The target is an RNA-binding protein from Paracoccaceae.

Target sequence: MAETPEPQALRLDKWLFHIRAFKTRGLAAARIEGGGVRVNGQPVRKPGRSIRPGDQITLSAKGQLRALRVIGLGVRRGPASEAQALYEDLDEG

Starting minibinder: SEKELKKKEIKEKLKELRILLARGEDEKLQELMVEAFLLINEIGDDEGFEELMEIVAEFRRSLREQQ

Predicted complex (target, then binder):
């Protein structure tokens, strides 16, 4: 019950930039448009797709396939420790 | 059809992934995983995606066991 402030939604390209999956927002947008991302099991090609905490993201980045759960949206692209707090790895077996 | 040919290609890549996993060729495995993922998404092969993610889970388990 302890209800929270309204959750925010964030564009997928911006979130991928916040978590440091890509060096720039433009690179994130290009990867999404190129078919390198799924949200909640579905391919997404729109960089502006809204995502929220709890969503599941599968993406190709830096030569690797990553499966992540969105924990937070972030207010900026911060240092690596701040970025790592925004997601968790889904492949824990 | 083109979709059927690409589904065959996806199945072939998934078989090769299992071979690479068994051989411990981790860099080649990651490269082929990305290739399969992109082709799967190109044609919307949901069954292929499910199998790929099973292979990914197996790979991650194998890495933990090596430690």
């Amino acid at each position: 019950m302890a209800e929270t402030p309204e959750p925010q939604a964030l564009r997928l390209d911006k979130w991928l930039f916040h978590i440091r999956a890509f060096k720039t927002r433009g690179l994130a947008a290009a990867r999404i448009e190129g078919g390198g991302v799924r949200v909640n099991g579905q391919p997404v090609r729109k960089p502006g797709r809204s995502i929220r905490p709890g969503d599941q993201i599968t993406l190709s980045a830096k030569g690797q396939l990553r499966a992540l759960r969105v924990i937070g949206l972030g207010v900026r692209r911060g240092p690596a420790s701040e970025a790592q707090a925004l997601y968790e790895d889904l492949d824990e077996g | 059809s083109e979709k059927e040919l690409k589904k065959k290609e996806i199945k072939e890549k998934l078989k090769e992934l299992r071979i690479l996993l068994a051989r411990g060729e981790d860099e080649k495995l990651q490269e082929l995983m990305v290739e399969a993922f992109l082709l799967i998404n190109e044609i919307g092969d949901d069954e292929g995606f499910e199998e790929l993610m099973e292979i990914v889970a197996e790979f991650r388990r194998s890495l933990r066991e090596q430690q």

None of these binders was made or tested, so every structure and binding effect here is a prediction.

The first mutant changed the binder's phenylalanine 49 to leucine, in helix 3, where the ring had rested against the target's Arg38 and Thr58. It was predicted to bind far less avidly than the starting design. No reliable bound arrangement emerged, which suggested that the smaller, branched leucine could not replace a flat ring here.

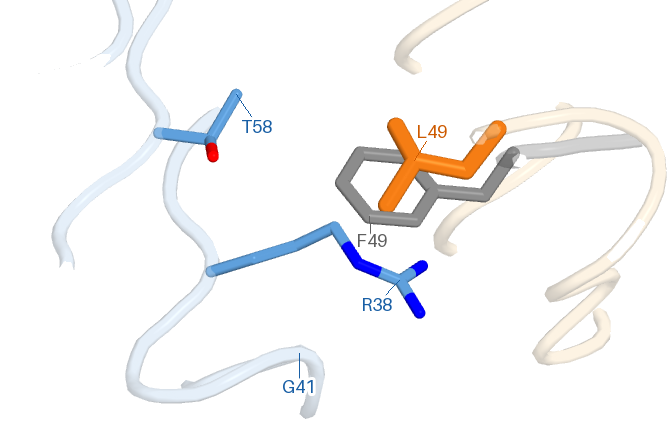
Phenylalanine 49 to leucine, with the old side chain in gray, the new one in orange, and target Arg38, Gly41 and Thr58 in blue. Throughout, dashed lines are the polar contacts of just the one model drawn; a bond that most other predictions lack is treated as absent in the text.

Aspartate 46 to tryptophan replaced a helix 3 residue that formed a salt bridge with target Arg38. The call was that predicted binding went sharply down. The binder could not be placed with confidence, perhaps because the swap both removed a negative charge and added considerable bulk.

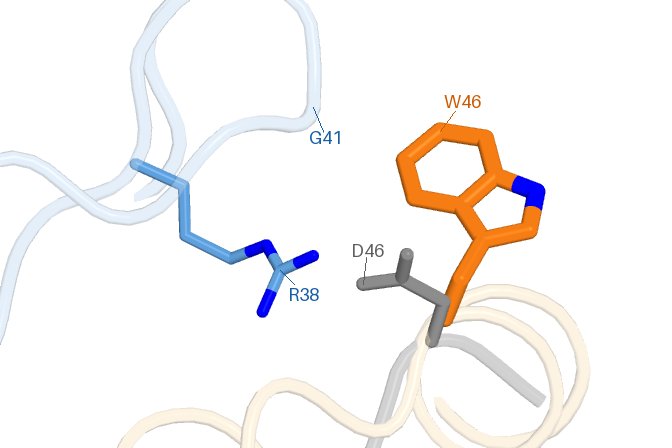
Aspartate 46 to tryptophan, beside target Arg38 and Gly41.

Next came lysine 11 to arginine with arginine 60 to histidine. Lys11, in helix 1, had no lasting target contact, while Arg60, in helix 3, formed salt bridges with target Asp89 and Asp91. Essentially no effect on affinity was expected. Arg11 stayed out of the interface, and His60 lay against Asp91 with a hydrogen bond that may have offset the lost bridges.

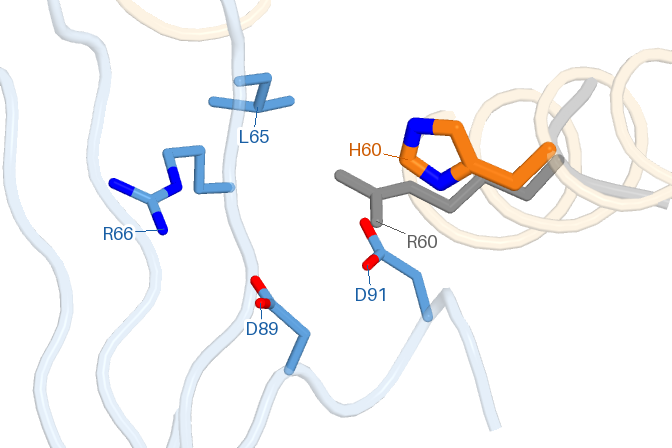
Arginine 60 to histidine, near target Asp89 and Asp91.

Aspartate 46 to glutamate was then paired with arginine 60 to histidine, altering the partners of target Arg38, Asp89 and Asp91. This mutant was predicted to bind more avidly than the start and became the best design so far. Glu46 kept the bridge to Arg38, His60 hydrogen-bonded to Asp91, and binder Phe49 lost touch with target Thr58. Given the previous mutant, the longer acid seemed the likelier contributor, though it was never tried alone.

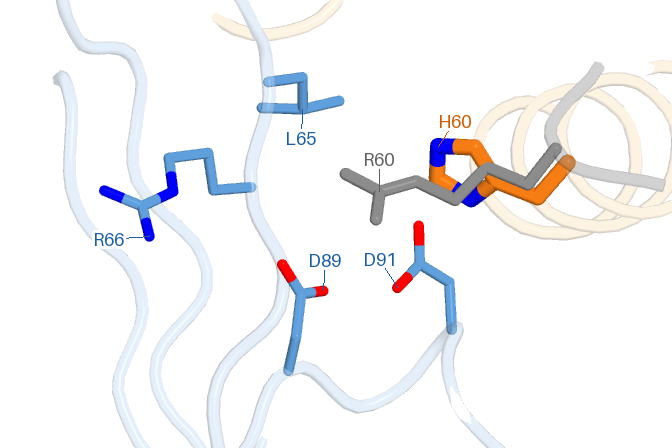
Arginine 60 to histidine, with target Leu65, Arg66, Asp89 and Asp91.

Lysine 8 to arginine changed a helix 1 position away from the target. Predicted binding came out flat against the best design so far. Arginine kept the positive charge and found no partner either.

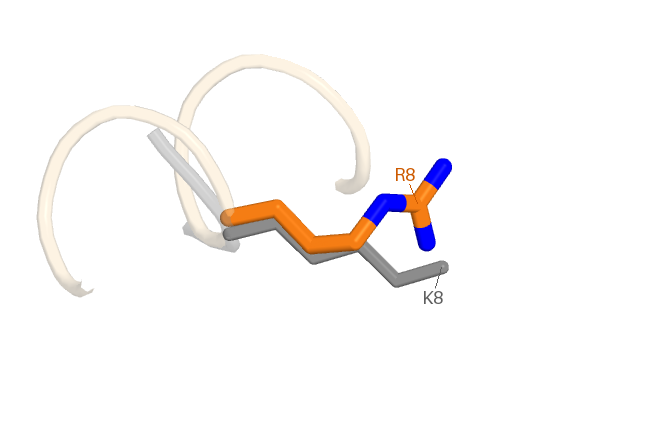
Lysine 8 to arginine, with no target residue near enough to show.

Valine 56 to histidine replaced a helix 3 residue that only grazed target Leu65. The computed effect on affinity was beneficial, and the swap was kept. His56 sat against target Leu65 and Asp91 and hydrogen-bonded to the latter, while binder His60 gave up its own bond to that aspartate. A larger, polar ring probably suited this meeting of greasy and acidic surfaces.

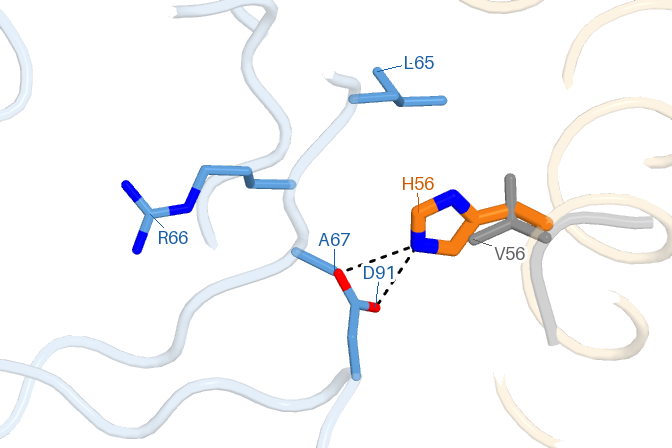
Valine 56 to histidine, beside target Leu65 and Asp91.

Leucine 52 to valine shortened a helix 3 side chain that leaned on target Leu65. The mutant was expected to bind much as the best design so far did, and Leu52 stayed. Val52 no longer held the contact, suggesting that it contributed little.

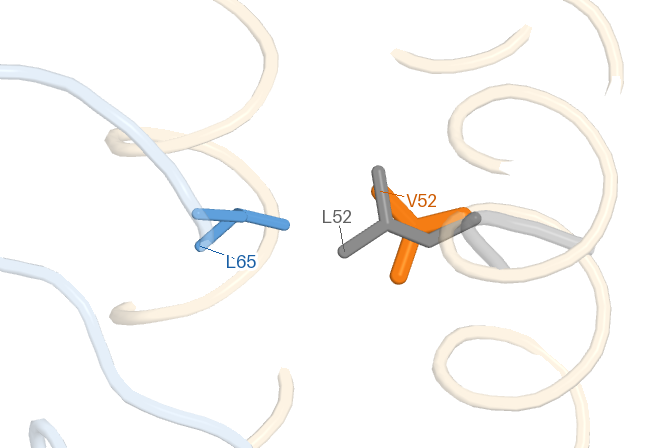
Leucine 52 to valine, next to target Leu65.

Glutamate 31 to histidine altered a helix 2 residue with no regular partner on the target. The prediction was for roughly level binding. His31 just brushed target Gly63, apparently too lightly to matter.

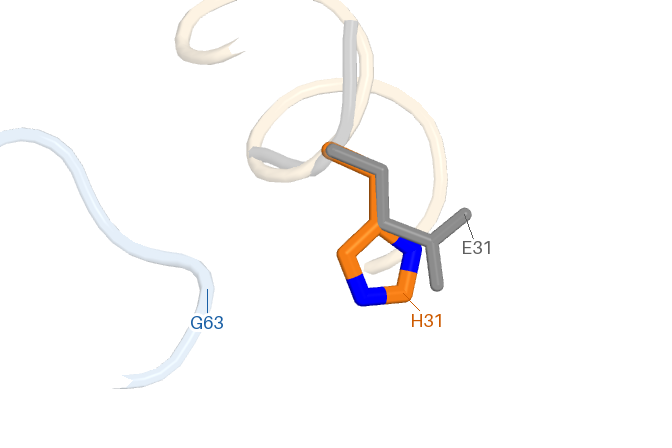
Glutamate 31 to histidine, near target Gly63.

Leucine 38 to phenylalanine came with glycine 44 to asparagine. Leu38, in helix 2, had skimmed target Gly35, Gly36 and Ser60, while Gly44, in the following loop, made no consistent contact. The modelled effect on affinity was favorable, and both swaps were carried forward. Phe38 settled against those residues plus target Arg31 and Gly34, and Asn44 met target Pro43. Binder Val34 and Asn41 also gained contacts with target Leu65 and Pro43, respectively. Glycines leave backbone exposed, which plausibly suited a flat ring, but neither swap could be credited alone.

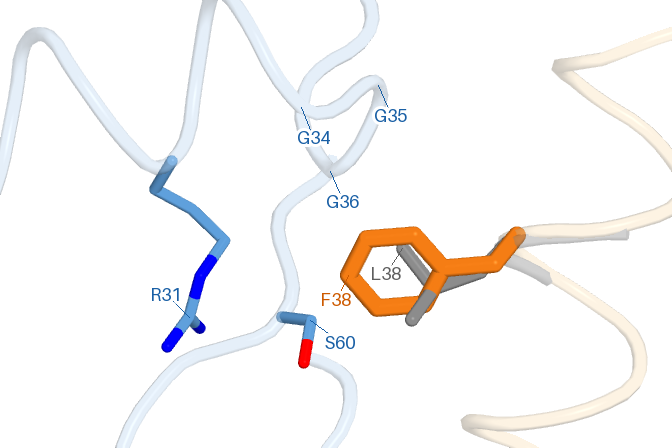
Leucine 38 to phenylalanine, with target Arg31, Gly34, Gly35, Gly36 and Ser60.

Lysine 28 to alanine trimmed a helix 2 residue outside the interface. The mutant was predicted to bind about as well as the best design so far. Alanine did not engage the target either, so the lysine seemed dispensable.

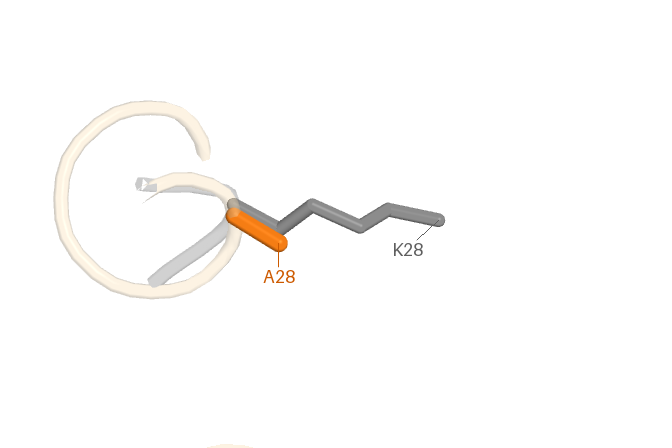
Lysine 28 to alanine, with no target residue close by.

Glutamine 30 to arginine and isoleucine 43 to valine were both in helix 2. Gln30 hydrogen-bonded to target Gln64, whereas Ile43 had no stable contact. Computed binding held about steady. Arg30 preserved the hydrogen bond, which may explain the result, although binder Phe38 lost target Gly34. Val43 remained uninvolved.

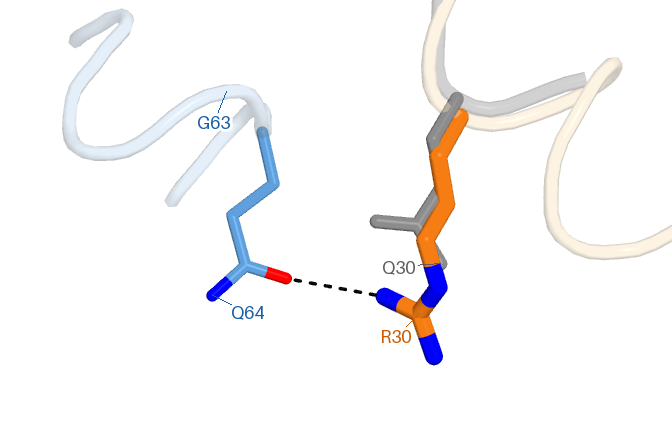
Glutamine 30 to arginine, beside target Gly63 and Gln64.

Phenylalanine 37 to glutamate replaced a helix 2 ring nestled among target Gly36, Arg38, Thr58, Leu59, Ser60 and Leu65. The predicted effect on affinity was severely detrimental. No trustworthy complex resulted, probably because the swap removed broad packing and put a charge where it would be poorly solvated.

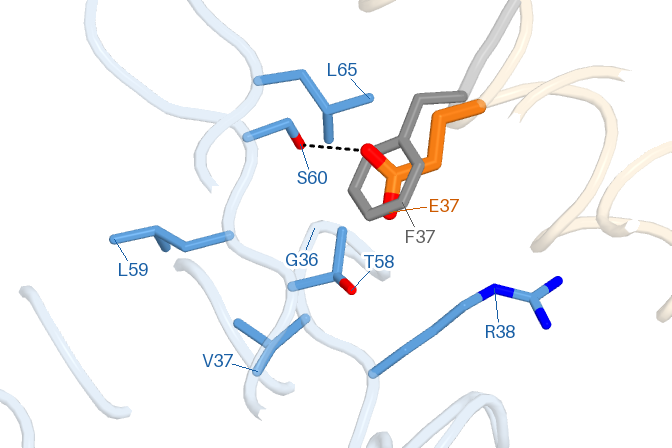
Phenylalanine 37 to glutamate, among target Gly36, Arg38, Thr58, Ser60 and Leu65.

Glutamate 16 to leucine changed a helix 1 residue that did not engage the target. This mutant was expected to bind like the best design so far. Leu16 also lay clear of the target, presumably leaving its greasy surface nothing there to cover.

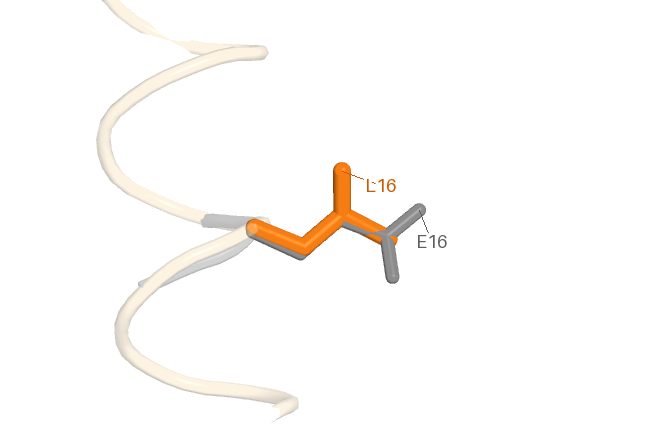
Glutamate 16 to leucine, with no target residue within drawing range.

Phenylalanine 38 to methionine was combined with arginine 64 to tyrosine. Phe38 covered the target's glycine-rich patch, while Arg64, in helix 3, hydrogen-bonded to the backbone of target Asp91 and touched Gly93. Predicted binding went down. Met38 retained only target Gly35 and Gly36, and Tyr64 shifted to target Glu92, bonding to its backbone. The contacts gained earlier by binder Val34 and Asn41 disappeared. Reduced coverage of the patch was a plausible cause, though the tyrosine may have contributed.

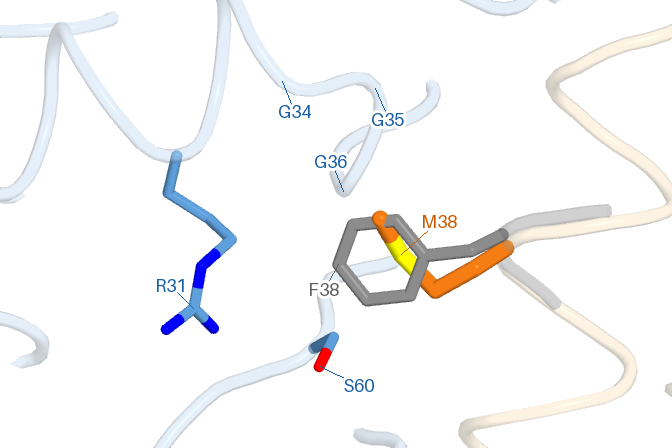
Phenylalanine 38 to methionine, with target Arg31, Gly34, Gly35, Gly36 and Ser60.

Glutamate 46 to phenylalanine came with leucine 52 to alanine. By now Glu46 only brushed target Gln42, while Leu52 still rested on target Leu65. The expected effect on affinity was very damaging, and no dependable binding mode appeared. A bulky ring at position 46 echoed the earlier tryptophan, but cutting Leu52 back so far could also have hurt.

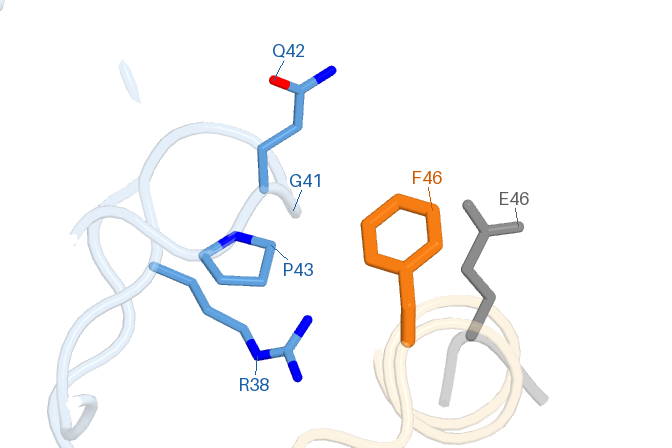
Glutamate 46 to phenylalanine, near target Arg38, Gly41, Gln42 and Pro43.

Glutamate 46 to arginine and phenylalanine 49 to serine changed the residues that grazed target Gln42 and lay against target Arg38, respectively. The mutant was predicted to bind less avidly than the best design so far. Arg46 found no lasting partner, and Ser49 scarcely reached Arg38. Lost ring packing, repulsion between the arginines, or both may have been responsible.

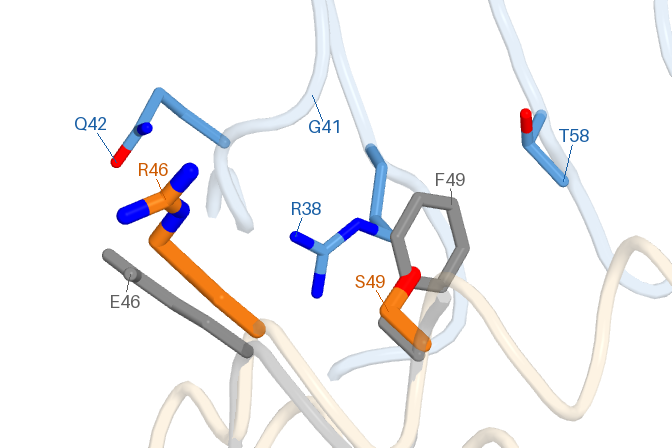
Phenylalanine 49 to serine and glutamate 46 to arginine, near target Arg38, Gln42 and Thr58.

Glutamate 46 to alanine with phenylalanine 49 to leucine revisited those same contacts. The call was for weaker predicted binding. Ala46 sat free of the target, while Leu49 still met target Arg38. Binder Asn44 gained a hydrogen bond to that arginine, and binder Asn41 lost target Pro43. Leucine again looked like an imperfect substitute for the ring, though its effect could not be separated from removing the acid.

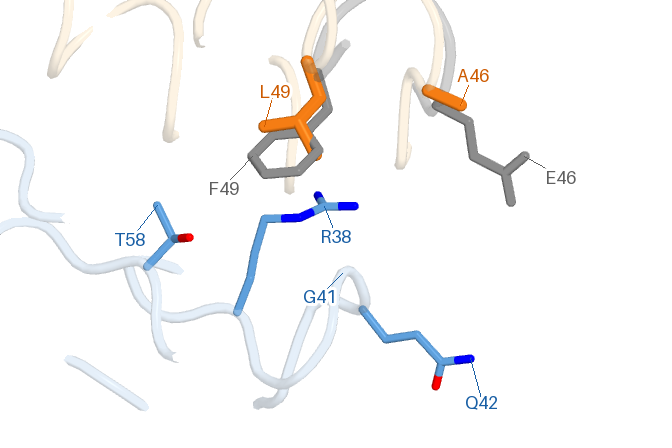
Phenylalanine 49 to leucine and glutamate 46 to alanine, near target Arg38, Gln42 and Thr58.

Histidine 60 to arginine was paired with serine 62 to tyrosine in helix 3. His60 rested on target Asp91, and Ser62 had no persistent contact. No real effect on affinity was expected. Arg60 kept the Asp91 contact and added a salt bridge to target Glu92, Tyr62 stayed uninvolved, and binder Val34 lost target Leu65. The gain and loss may have cancelled, and neither swap was kept.

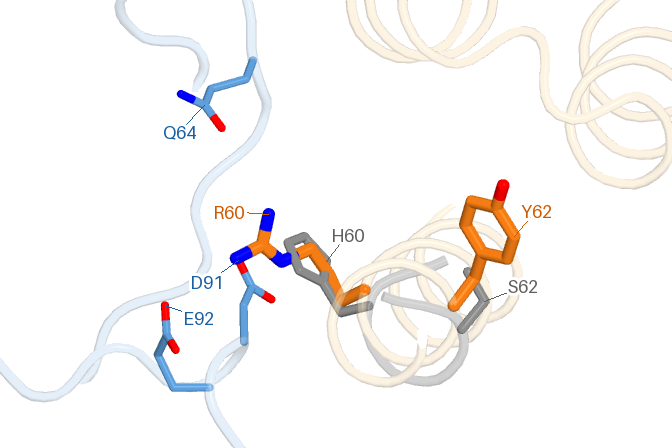
Histidine 60 to arginine and serine 62 to tyrosine, with target Gln64, Asp91 and Glu92.

The best design overall carried leucine 38 to phenylalanine, glycine 44 to asparagine, aspartate 46 to glutamate, valine 56 to histidine and arginine 60 to histidine. It was predicted to bind far better than the start, with a confidently modelled interface.

Final sequence: SEKELKKKEIKEKLKELRILLARGEDEKLQELMVEAFFLINEINDEEGFEELMEIHAEFHRSLREQQ

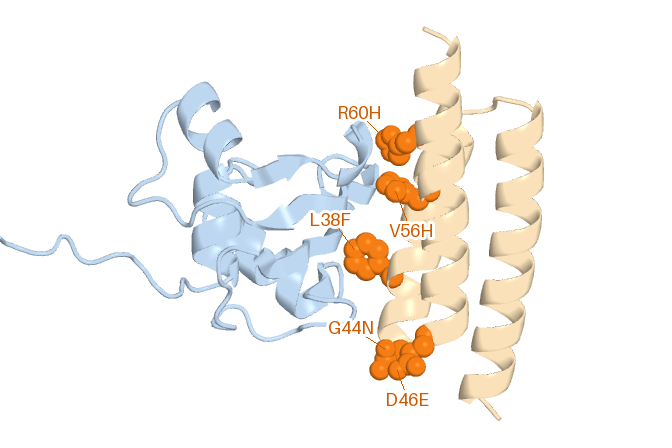
The final complex, with the target in pale blue, the binder in pale orange, and side chains that differ from the start as orange spheres.

For this target, the predictions favored an interface built on aromatic rings: binder Phe37 on the strands around target Thr58 and Ser60, Phe49 against target Arg38, and Phe38 over the target's glycine-rich patch, accompanied by Asn44 at target Pro43. Around these, they favored hydrogen-bonding side chains, with binder Asn41 at target Gly35 and Arg38, glutamine or arginine 30 at target Gln64, and His56 at target Asp91. Binder position 46 did best with an acid, while position 60 accepted histidine or arginine.

The predictions argued against putting an acid at binder position 37, a bulky ring at 46 or a smaller side chain at 49, and probably against giving up the ring at 38. Swaps away from the interface offered no predicted gain.